# A nanobody against a Natrialbaceae histidine kinase

The target is a histidine kinase from Natrialbaceae, possibly just one of its domains.

Target sequence: MGTRVMGVMTEDVVTCGADTALEAVAERMLRHEIGSVVITAEGNSYGIITETDIVFATYRTGASLGEIPTRKVASHPIVTVEPTQTLRLAAKRMGDEGVKKLVVVDGLDIVGILTTQDLIDHYGELNNELENVHQSSRRRSRKWPREDF

Starting nanobody, numbered sequentially along the chain: QVQLQESGGGLVQAGESLRLSCAASGGTSDTWVMGWFRQAPGKEREFVASIYWPTDYTYAMDFVKGRFTISRDNSKNTLYLQMNSLKPEDTAVYYCAAADKLYPRDLEGSYDYWGQGTQVTVSS

The predicted pose of the binder on its target:
């Protein structure tokens, strides 16, 4: 019996609709001081766009942020977890997928974000799994250009 | 569904020019990037050049810069590759490709639609 994802996750998820321009994504990054934004379509999680994705999009198009539709920028896949799952299972998922963040979904609803930092801050029965996940994430090669996650 | 058909390939002597064409049909309104790839015998397919359709912004690899020019005719839904000062190492099958999304790298996996290819042979 271990602490559940819902007990440690961040509940205020910064999102942006896919039917926006990249300007809206960038505004959220600046306003909330974050480097990635969860992109939604019809209320469901759709993907993640990072600062690097914005840089590449403007570089390759020669267009301003207001001229590039958010939905046209390829987004990083989302890795999810349920709020009732244990932190141990979440840490294992992060390690297996090579990610530092999970989007917490309850059915179709986005209810939070869980990060490796959240797990580290909540020291407990997952200590060995957290250390293993942290090391593995740092060693894995990325399919995308180097990224600030 | 987008369909792409290349033409204009052939046999030429080194130093000559060719213009490749790629006719696009079948629902191209969502296509945002078009480009050219090539595959020389015994080698992997490689990116040559691309154009961002809404602004005509172009990008080409250094090995063809100054010799190849990518362009388009929006009224004919046609992509072009003007190849000048051809060299024997330019011998390859040239492929037209199109994508609905912007990816940070021009890899084969970044393009959704492909033509069948047109052969360019440059003799010395």

All structures and binding effects described here come from computation, not from measurement.

## CDR1 and CDR3 near target K72 and R60

We begin with T31D+K101F. Binder T31 has no stable contact, while K101 hydrogen-bonds to target Y46 and rests against K72 and A74. The model suggests that this mutant leaves affinity about where it was. Both new side chains touch target K72, but the Y46 bond and A74 contact disappear, as do the contacts of binder D30 and W32. Gains and losses may cancel, and the starting design remains the incumbent.

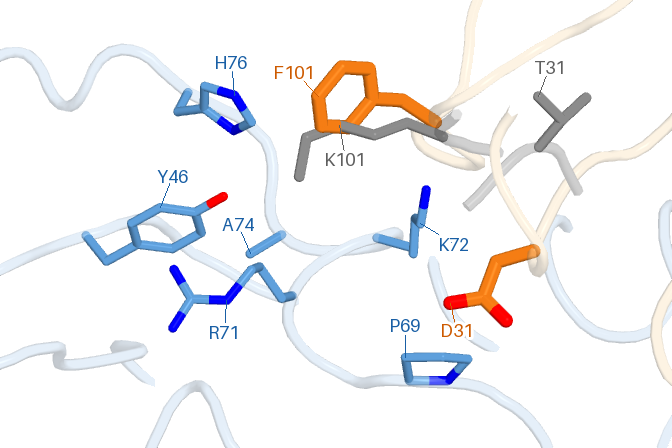
T31D+K101F near target Y46, K72 and A74, with old side chains gray, new ones orange and target residues blue. In every panel, a dashed line is a polar contact in that particular model; the text goes by what most predictions agree on, which may be fewer bonds.

R105P replaces a CDR3 arginine with no consistent target partner. Against the incumbent, the mutant is predicted to bind more weakly. It has no reliable pose, so contacts cannot tell us why, though proline may restrict the loop's backbone unfavorably.

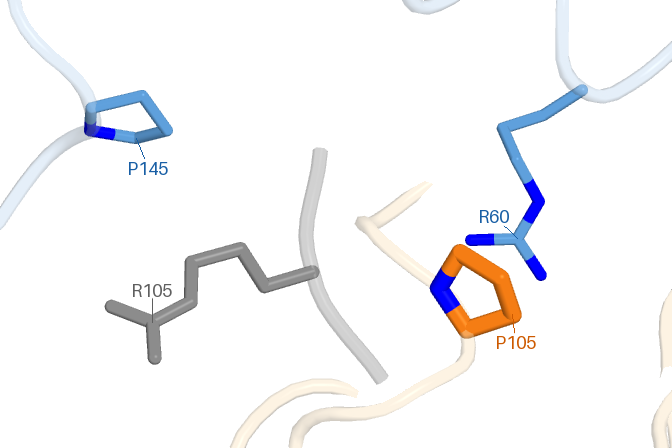
R105P, overlaid on the earlier pose, near target R60 and P145.

Binder D106 forms a salt bridge with target R60. After D106W, the nanobody is expected to bind more loosely. Its placement is uncertain, but tryptophan cannot supply a negative charge, so losing the salt bridge is a reasonable explanation.

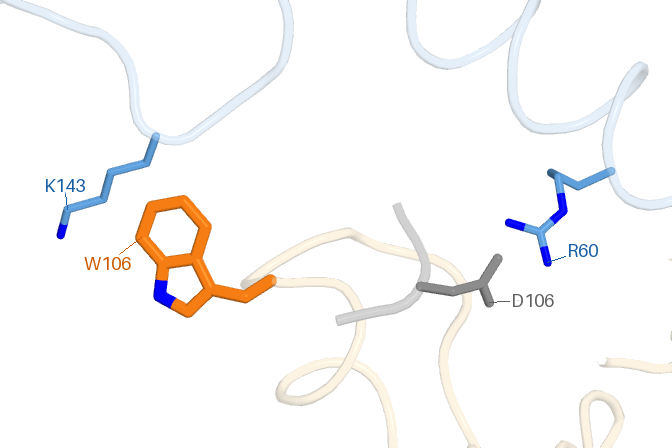
D106W, overlaid on the earlier pose, near target R60 and K143.

## CDR2 and the surface around target T61

W32R+Y52D changes two binder aromatics: W32 lies against target P69 and K72, and Y52 against T61. The prediction marks this mutant as strongly affinity-lowering, and yields no dependable pose. Trading two broad rings for charges probably costs packing, though we cannot divide the blame.

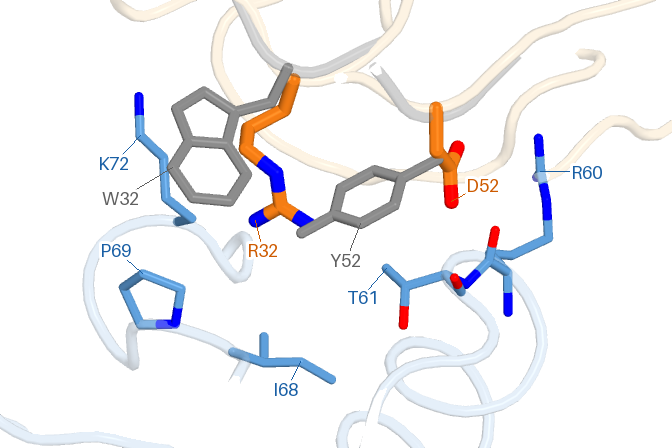
W32R+Y52D, overlaid on the earlier pose, near target T61, P69 and K72.

Y52R alters only the binder ring that touches target T61. If we introduce it, we expect looser binding. The complex is again poorly defined, but this single replacement suggests that a flexible, charged chain is a poor substitute for tyrosine here.

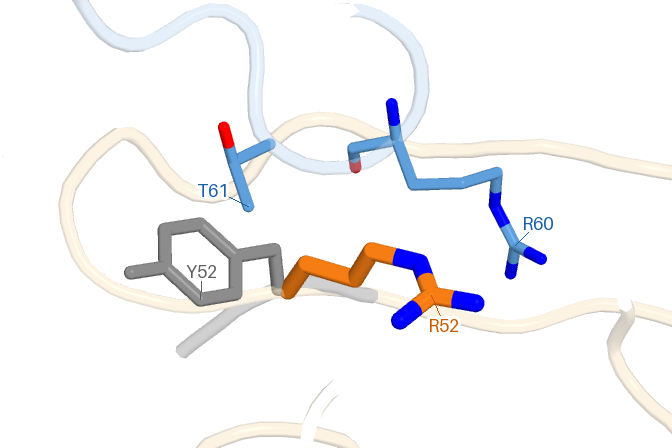
Y52R, overlaid on the earlier pose, near target R60 and T61.

Y52M+D106Y changes the binder's partners for both target T61 and R60. The model suggests that affinity ends up lower than before. No trustworthy pose emerges. The missing salt bridge could be enough to explain this, so methionine itself is hard to judge.

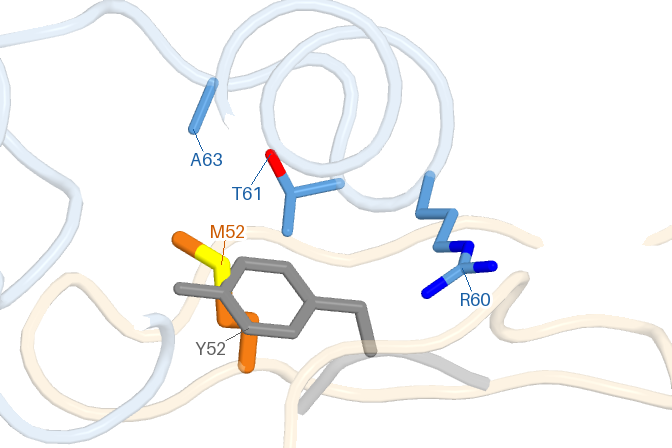
Y52M, from Y52M+D106Y, near target R60, T61 and A63.

Binder Y57 lies across target R60, T61 and G62, and Y57T shortens it. Compared with the incumbent, this mutant is computed to bind more weakly. It cannot be placed with confidence; perhaps short, branched threonine gives up the ring's packing and offers nothing in return.

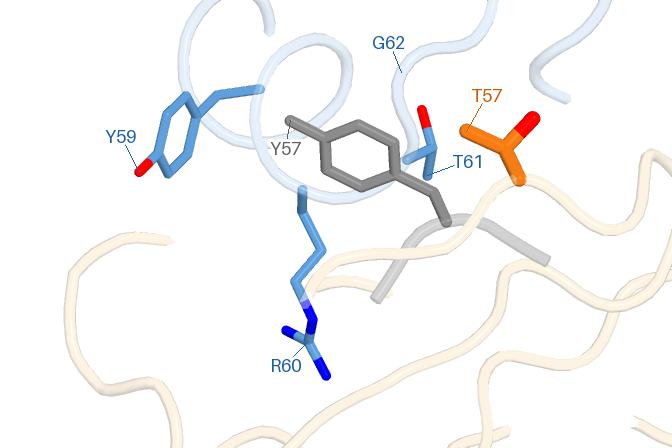
Y57T near target Y59, R60, T61 and G62.

D56G+Y57N replaces that same tyrosine along with binder D56, which has no lasting contact. After this pair, the nanobody is predicted to bind tighter, and the mutant becomes the incumbent. N57 still touches target R60, T61 and G62, and adds hydrogen bonds to the backbone of Y59 and R60. Binder L102 also reaches target F56. An amide suits exposed backbone, but G56, though it makes no stable contact, may contribute by letting the loop bend.

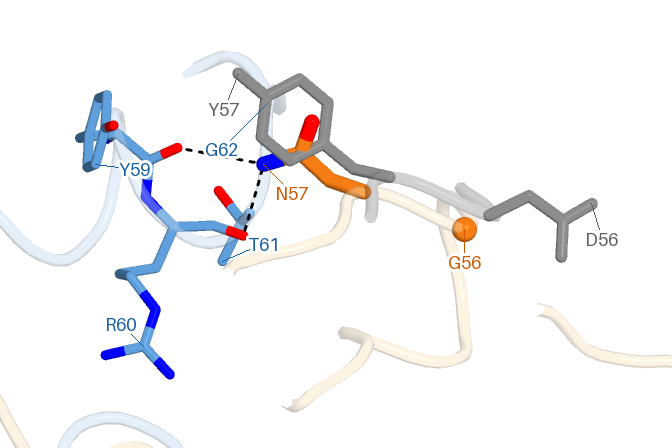
D56G+Y57N near target Y59, R60, T61 and G62.

## The loops around target F56, R60 and G62

P104G removes a CDR3 proline that sits against target F56. The model classes it as affinity-enhancing, so it is carried forward. G104 only grazes F56, and the nanobody shifts. Binder Y52 gains target A63 and the E67 backbone, while the hydrogen bonds from binder D30, S50 and T55 to target K72, R60 and T61 are lost. Glycine's flexibility may allow a better overall fit.

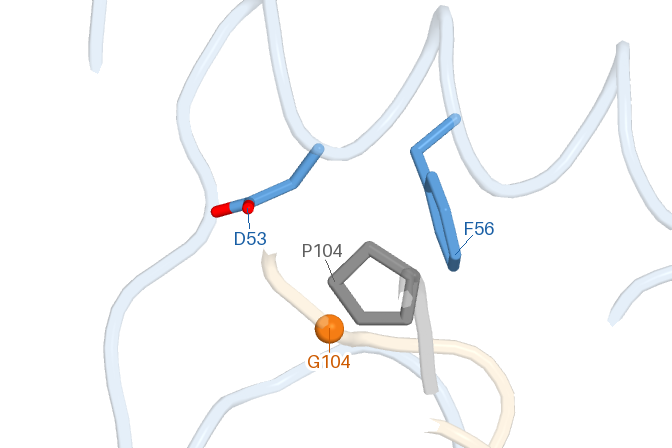
P104G near target D53 and F56.

In this pose, binder N57 touches target G62 and bonds to its backbone, while L107 only brushes F56 and R60. If we introduce N57E+L107W, we expect much looser binding. There is no credible pose to inspect. Glutamate cannot donate hydrogen bonds as asparagine does, and tryptophan may be too bulky; either could matter.

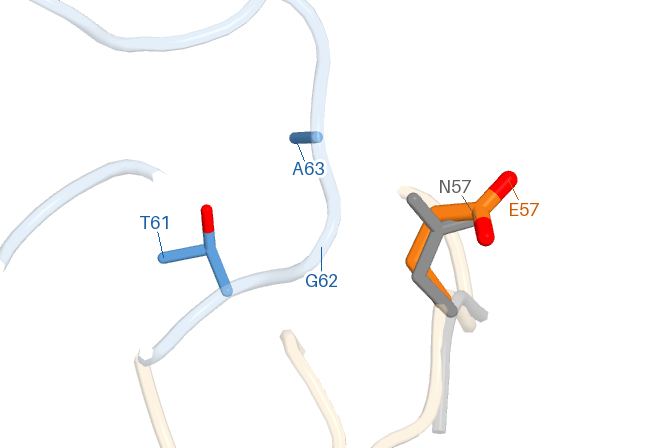
N57E, from N57E+L107W, near target T61, G62 and A63.

Y103R+G104D replaces binder Y103, which covers target V73, A74 and S75, and G104, at the edge of F56. The model suggests that this lowers affinity. R103 keeps only S75. D104 touches F56 but lies close to target D53, and binder S110 loses F56, although L107 gains R60. Repulsion between the aspartates and reduced packing are both plausible causes.

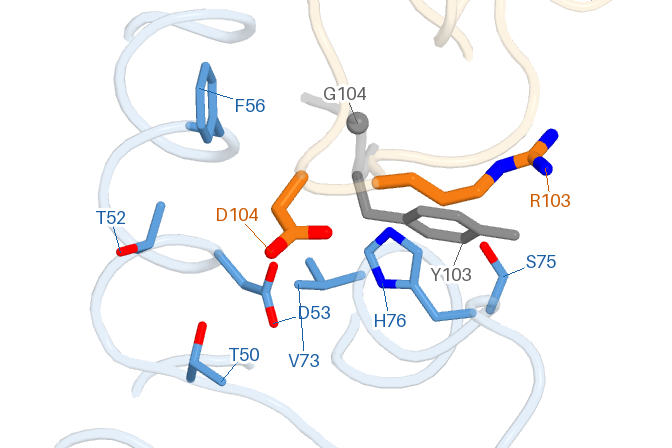
Y103R+G104D near target D53, F56, V73 and S75.

Y52I+N57Y changes binder Y52, which contacts target T61, A63 and the E67 backbone, and N57, bonded to G62. Set against the incumbent, the mutant is predicted to bind far more weakly, with no well-defined pose. Isoleucine lacks the ring and hydroxyl of Y52, and tyrosine at 57, acceptable at the start, may no longer suit the altered loop.

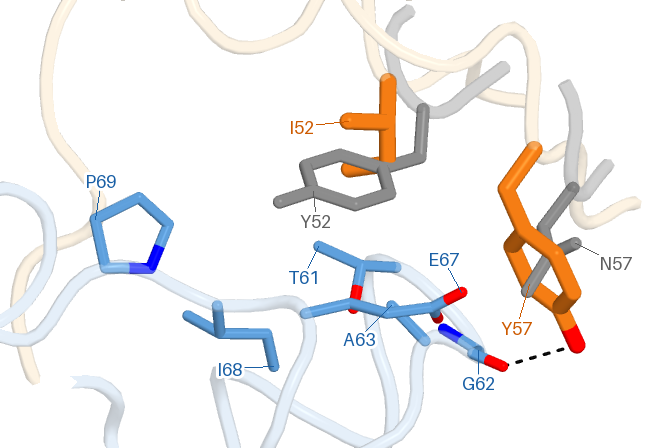
Y52I+N57Y near target T61, G62, A63 and E67.

Binder S110 touches target F56 and hydrogen-bonds to R60 through both side chain and backbone. After S110G, the nanobody is expected to bind much more loosely. G110 holds no stable contact, binder K101 loses its bond to R60, and binder Y59 separates from target Y59. New contacts from binder L102, L107 and G109 apparently fail to compensate, suggesting that serine helps organize this region.

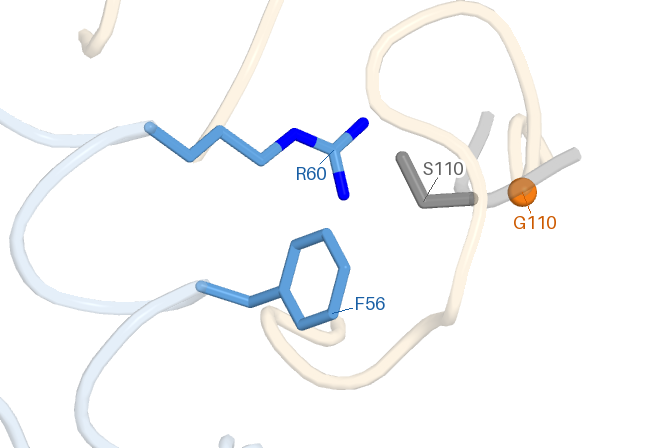
S110G near target F56 and R60.

A99G+Y103F trims binder A99, which skims target R60, and Y103, which lies on V73, A74 and S75. The prediction labels the pair strongly affinity-lowering. Yet F103 keeps those partners and adds H76, and binder L102 gains V73, while G99 loses only a marginal contact. The contacts do not explain this result.

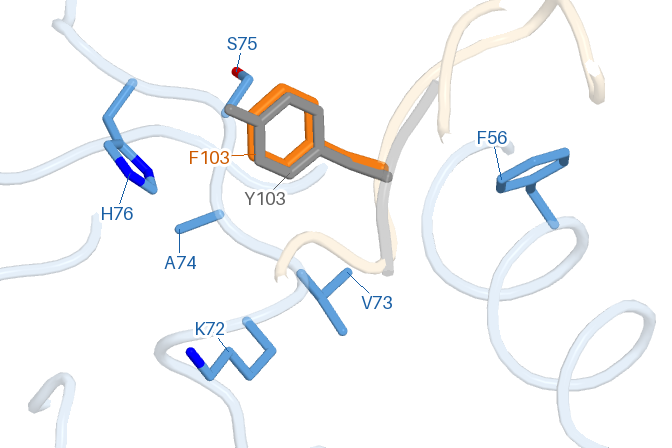
Y103F, from A99G+Y103F, near target V73, A74, S75 and H76.

Binder V33, in CDR1, rests against target R60. If we introduce V33A, we expect much looser binding. The pose becomes uncertain. Valine may support the nonpolar stem of the arginine, or brace the nanobody's own loops, in a way that alanine cannot.

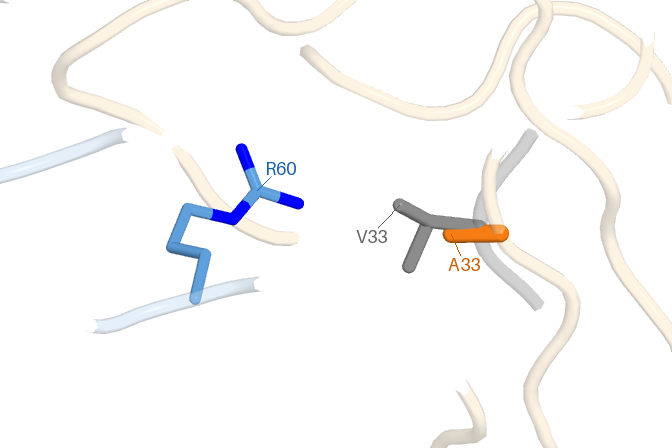
V33A near target R60.

## The flanks at target Y59 and K72

Y59M+D100Y changes binder Y59, which packs and hydrogen-bonds with target Y59, and D100, whose backbone bonds to K72. The model suggests that affinity stays roughly where it was, so the incumbent stands. M59 loses the hydrogen bond but touches target Y59 and R60, and binder L107 gains target Y59. Y100 preserves the K72 bond, probably because a backbone interaction needs no particular side chain.

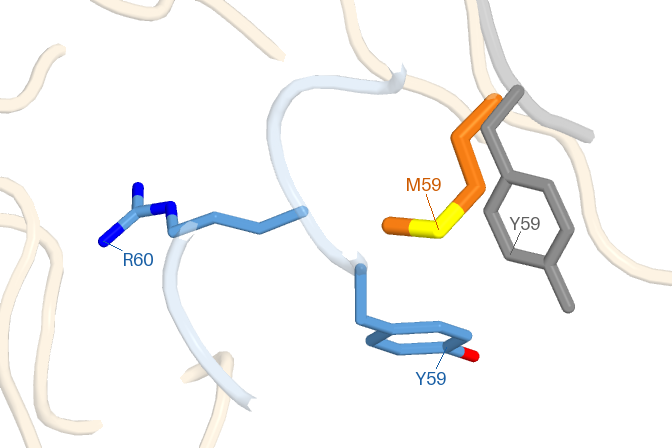
Y59M, from Y59M+D100Y, near target Y59 and R60.

T31D+R105L replaces binder T31, still without a stable partner, and R105, which barely reaches target G98. Relative to the incumbent, the mutant is predicted to bind tighter, and it takes over. D31 forms a salt bridge and a backbone hydrogen bond with target K72, while L105 settles against F56 and R60. The pose shifts, restoring the bonds from binder S50, T55 and N57 to target R60, T61 and Y59, although W32 loses its contacts and Y52 leaves A63. Charge pairing and nonpolar packing could both help; neither replacement is tested alone.

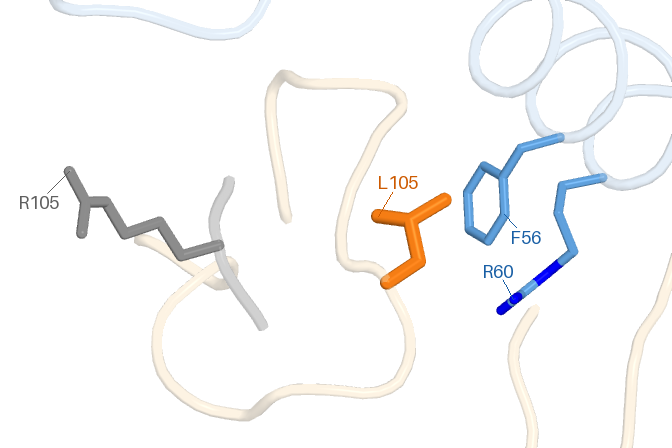
R105L, from T31D+R105L, near target F56 and R60, with the earlier binder overlaid on the new pose.

Binder Y59 now lies against target Y59 and R60, and Y103 against V73, A74 and S75. After Y59Q+Y103T, the nanobody is computed to bind more loosely. Q59 hydrogen-bonds to the target Y59 backbone, and T103 bonds to D53 and touches V73. However, the pose moves, breaking D31's salt bridge and hydrogen bond with K72 and S50's bond to R60. The new polar contacts seem not to repay these losses and the missing rings.

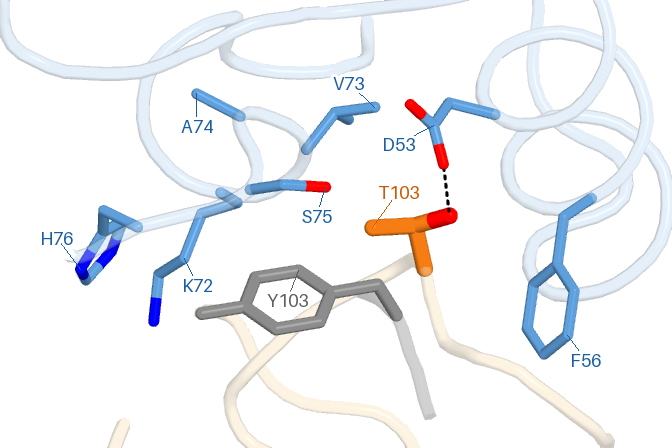
Y103T, from Y59Q+Y103T, near target D53, V73, A74 and S75.

## The interface as a whole

The best design carries T31D+D56G+Y57N+P104G+R105L. It is predicted to bind far better than the starting nanobody, with moderate confidence in the modelled interface.

Final sequence: QVQLQESGGGLVQAGESLRLSCAASGGTSDDWVMGWFRQAPGKEREFVASIYWPTGNTYAMDFVKGRFTISRDNSKNTLYLQMNSLKPEDTAVYYCAAADKLYGLDLEGSYDYWGQGTQVTVSS

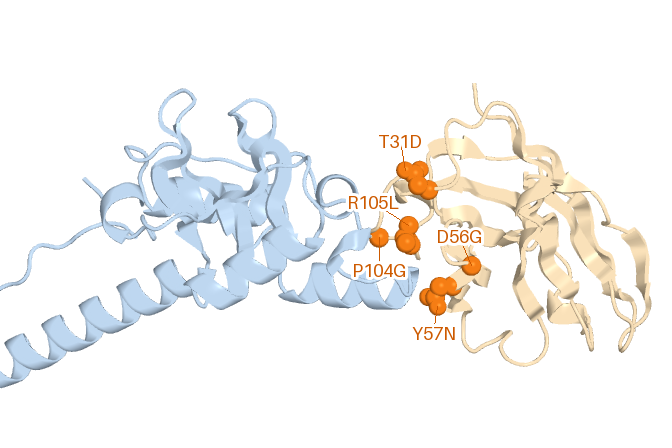
The final complex, with the target pale blue, the binder pale orange and side chains that differ from the start as orange spheres.

The predictions favor a binder that meets the target's two positive anchors with aspartates: D106 for R60, supported by a hydrogen bond from S50, and D31 and D100 for K72. Nonpolar surfaces suit leucines, with binder L105 against target F56 and R60, and L102 against T61, K72 and V73. The target backbone from Y59 to T61 suits compact hydrogen-bonding side chains, here binder N57 and T55.

They also favor keeping binder Y52 against target T61 and Y103 over V73 to S75, though Y103 was only changed alongside other residues. Binder 59 packs on target Y59 and R60 and appears to accept tyrosine or methionine. Glycine is favored at binder 104, but flexibility is not a general remedy: stripping down S110 or V33 was very costly in the pose where each was tried. The predictions argue against proline at 105, aromatics in place of D106 and, more tentatively, a negative charge beside target D53.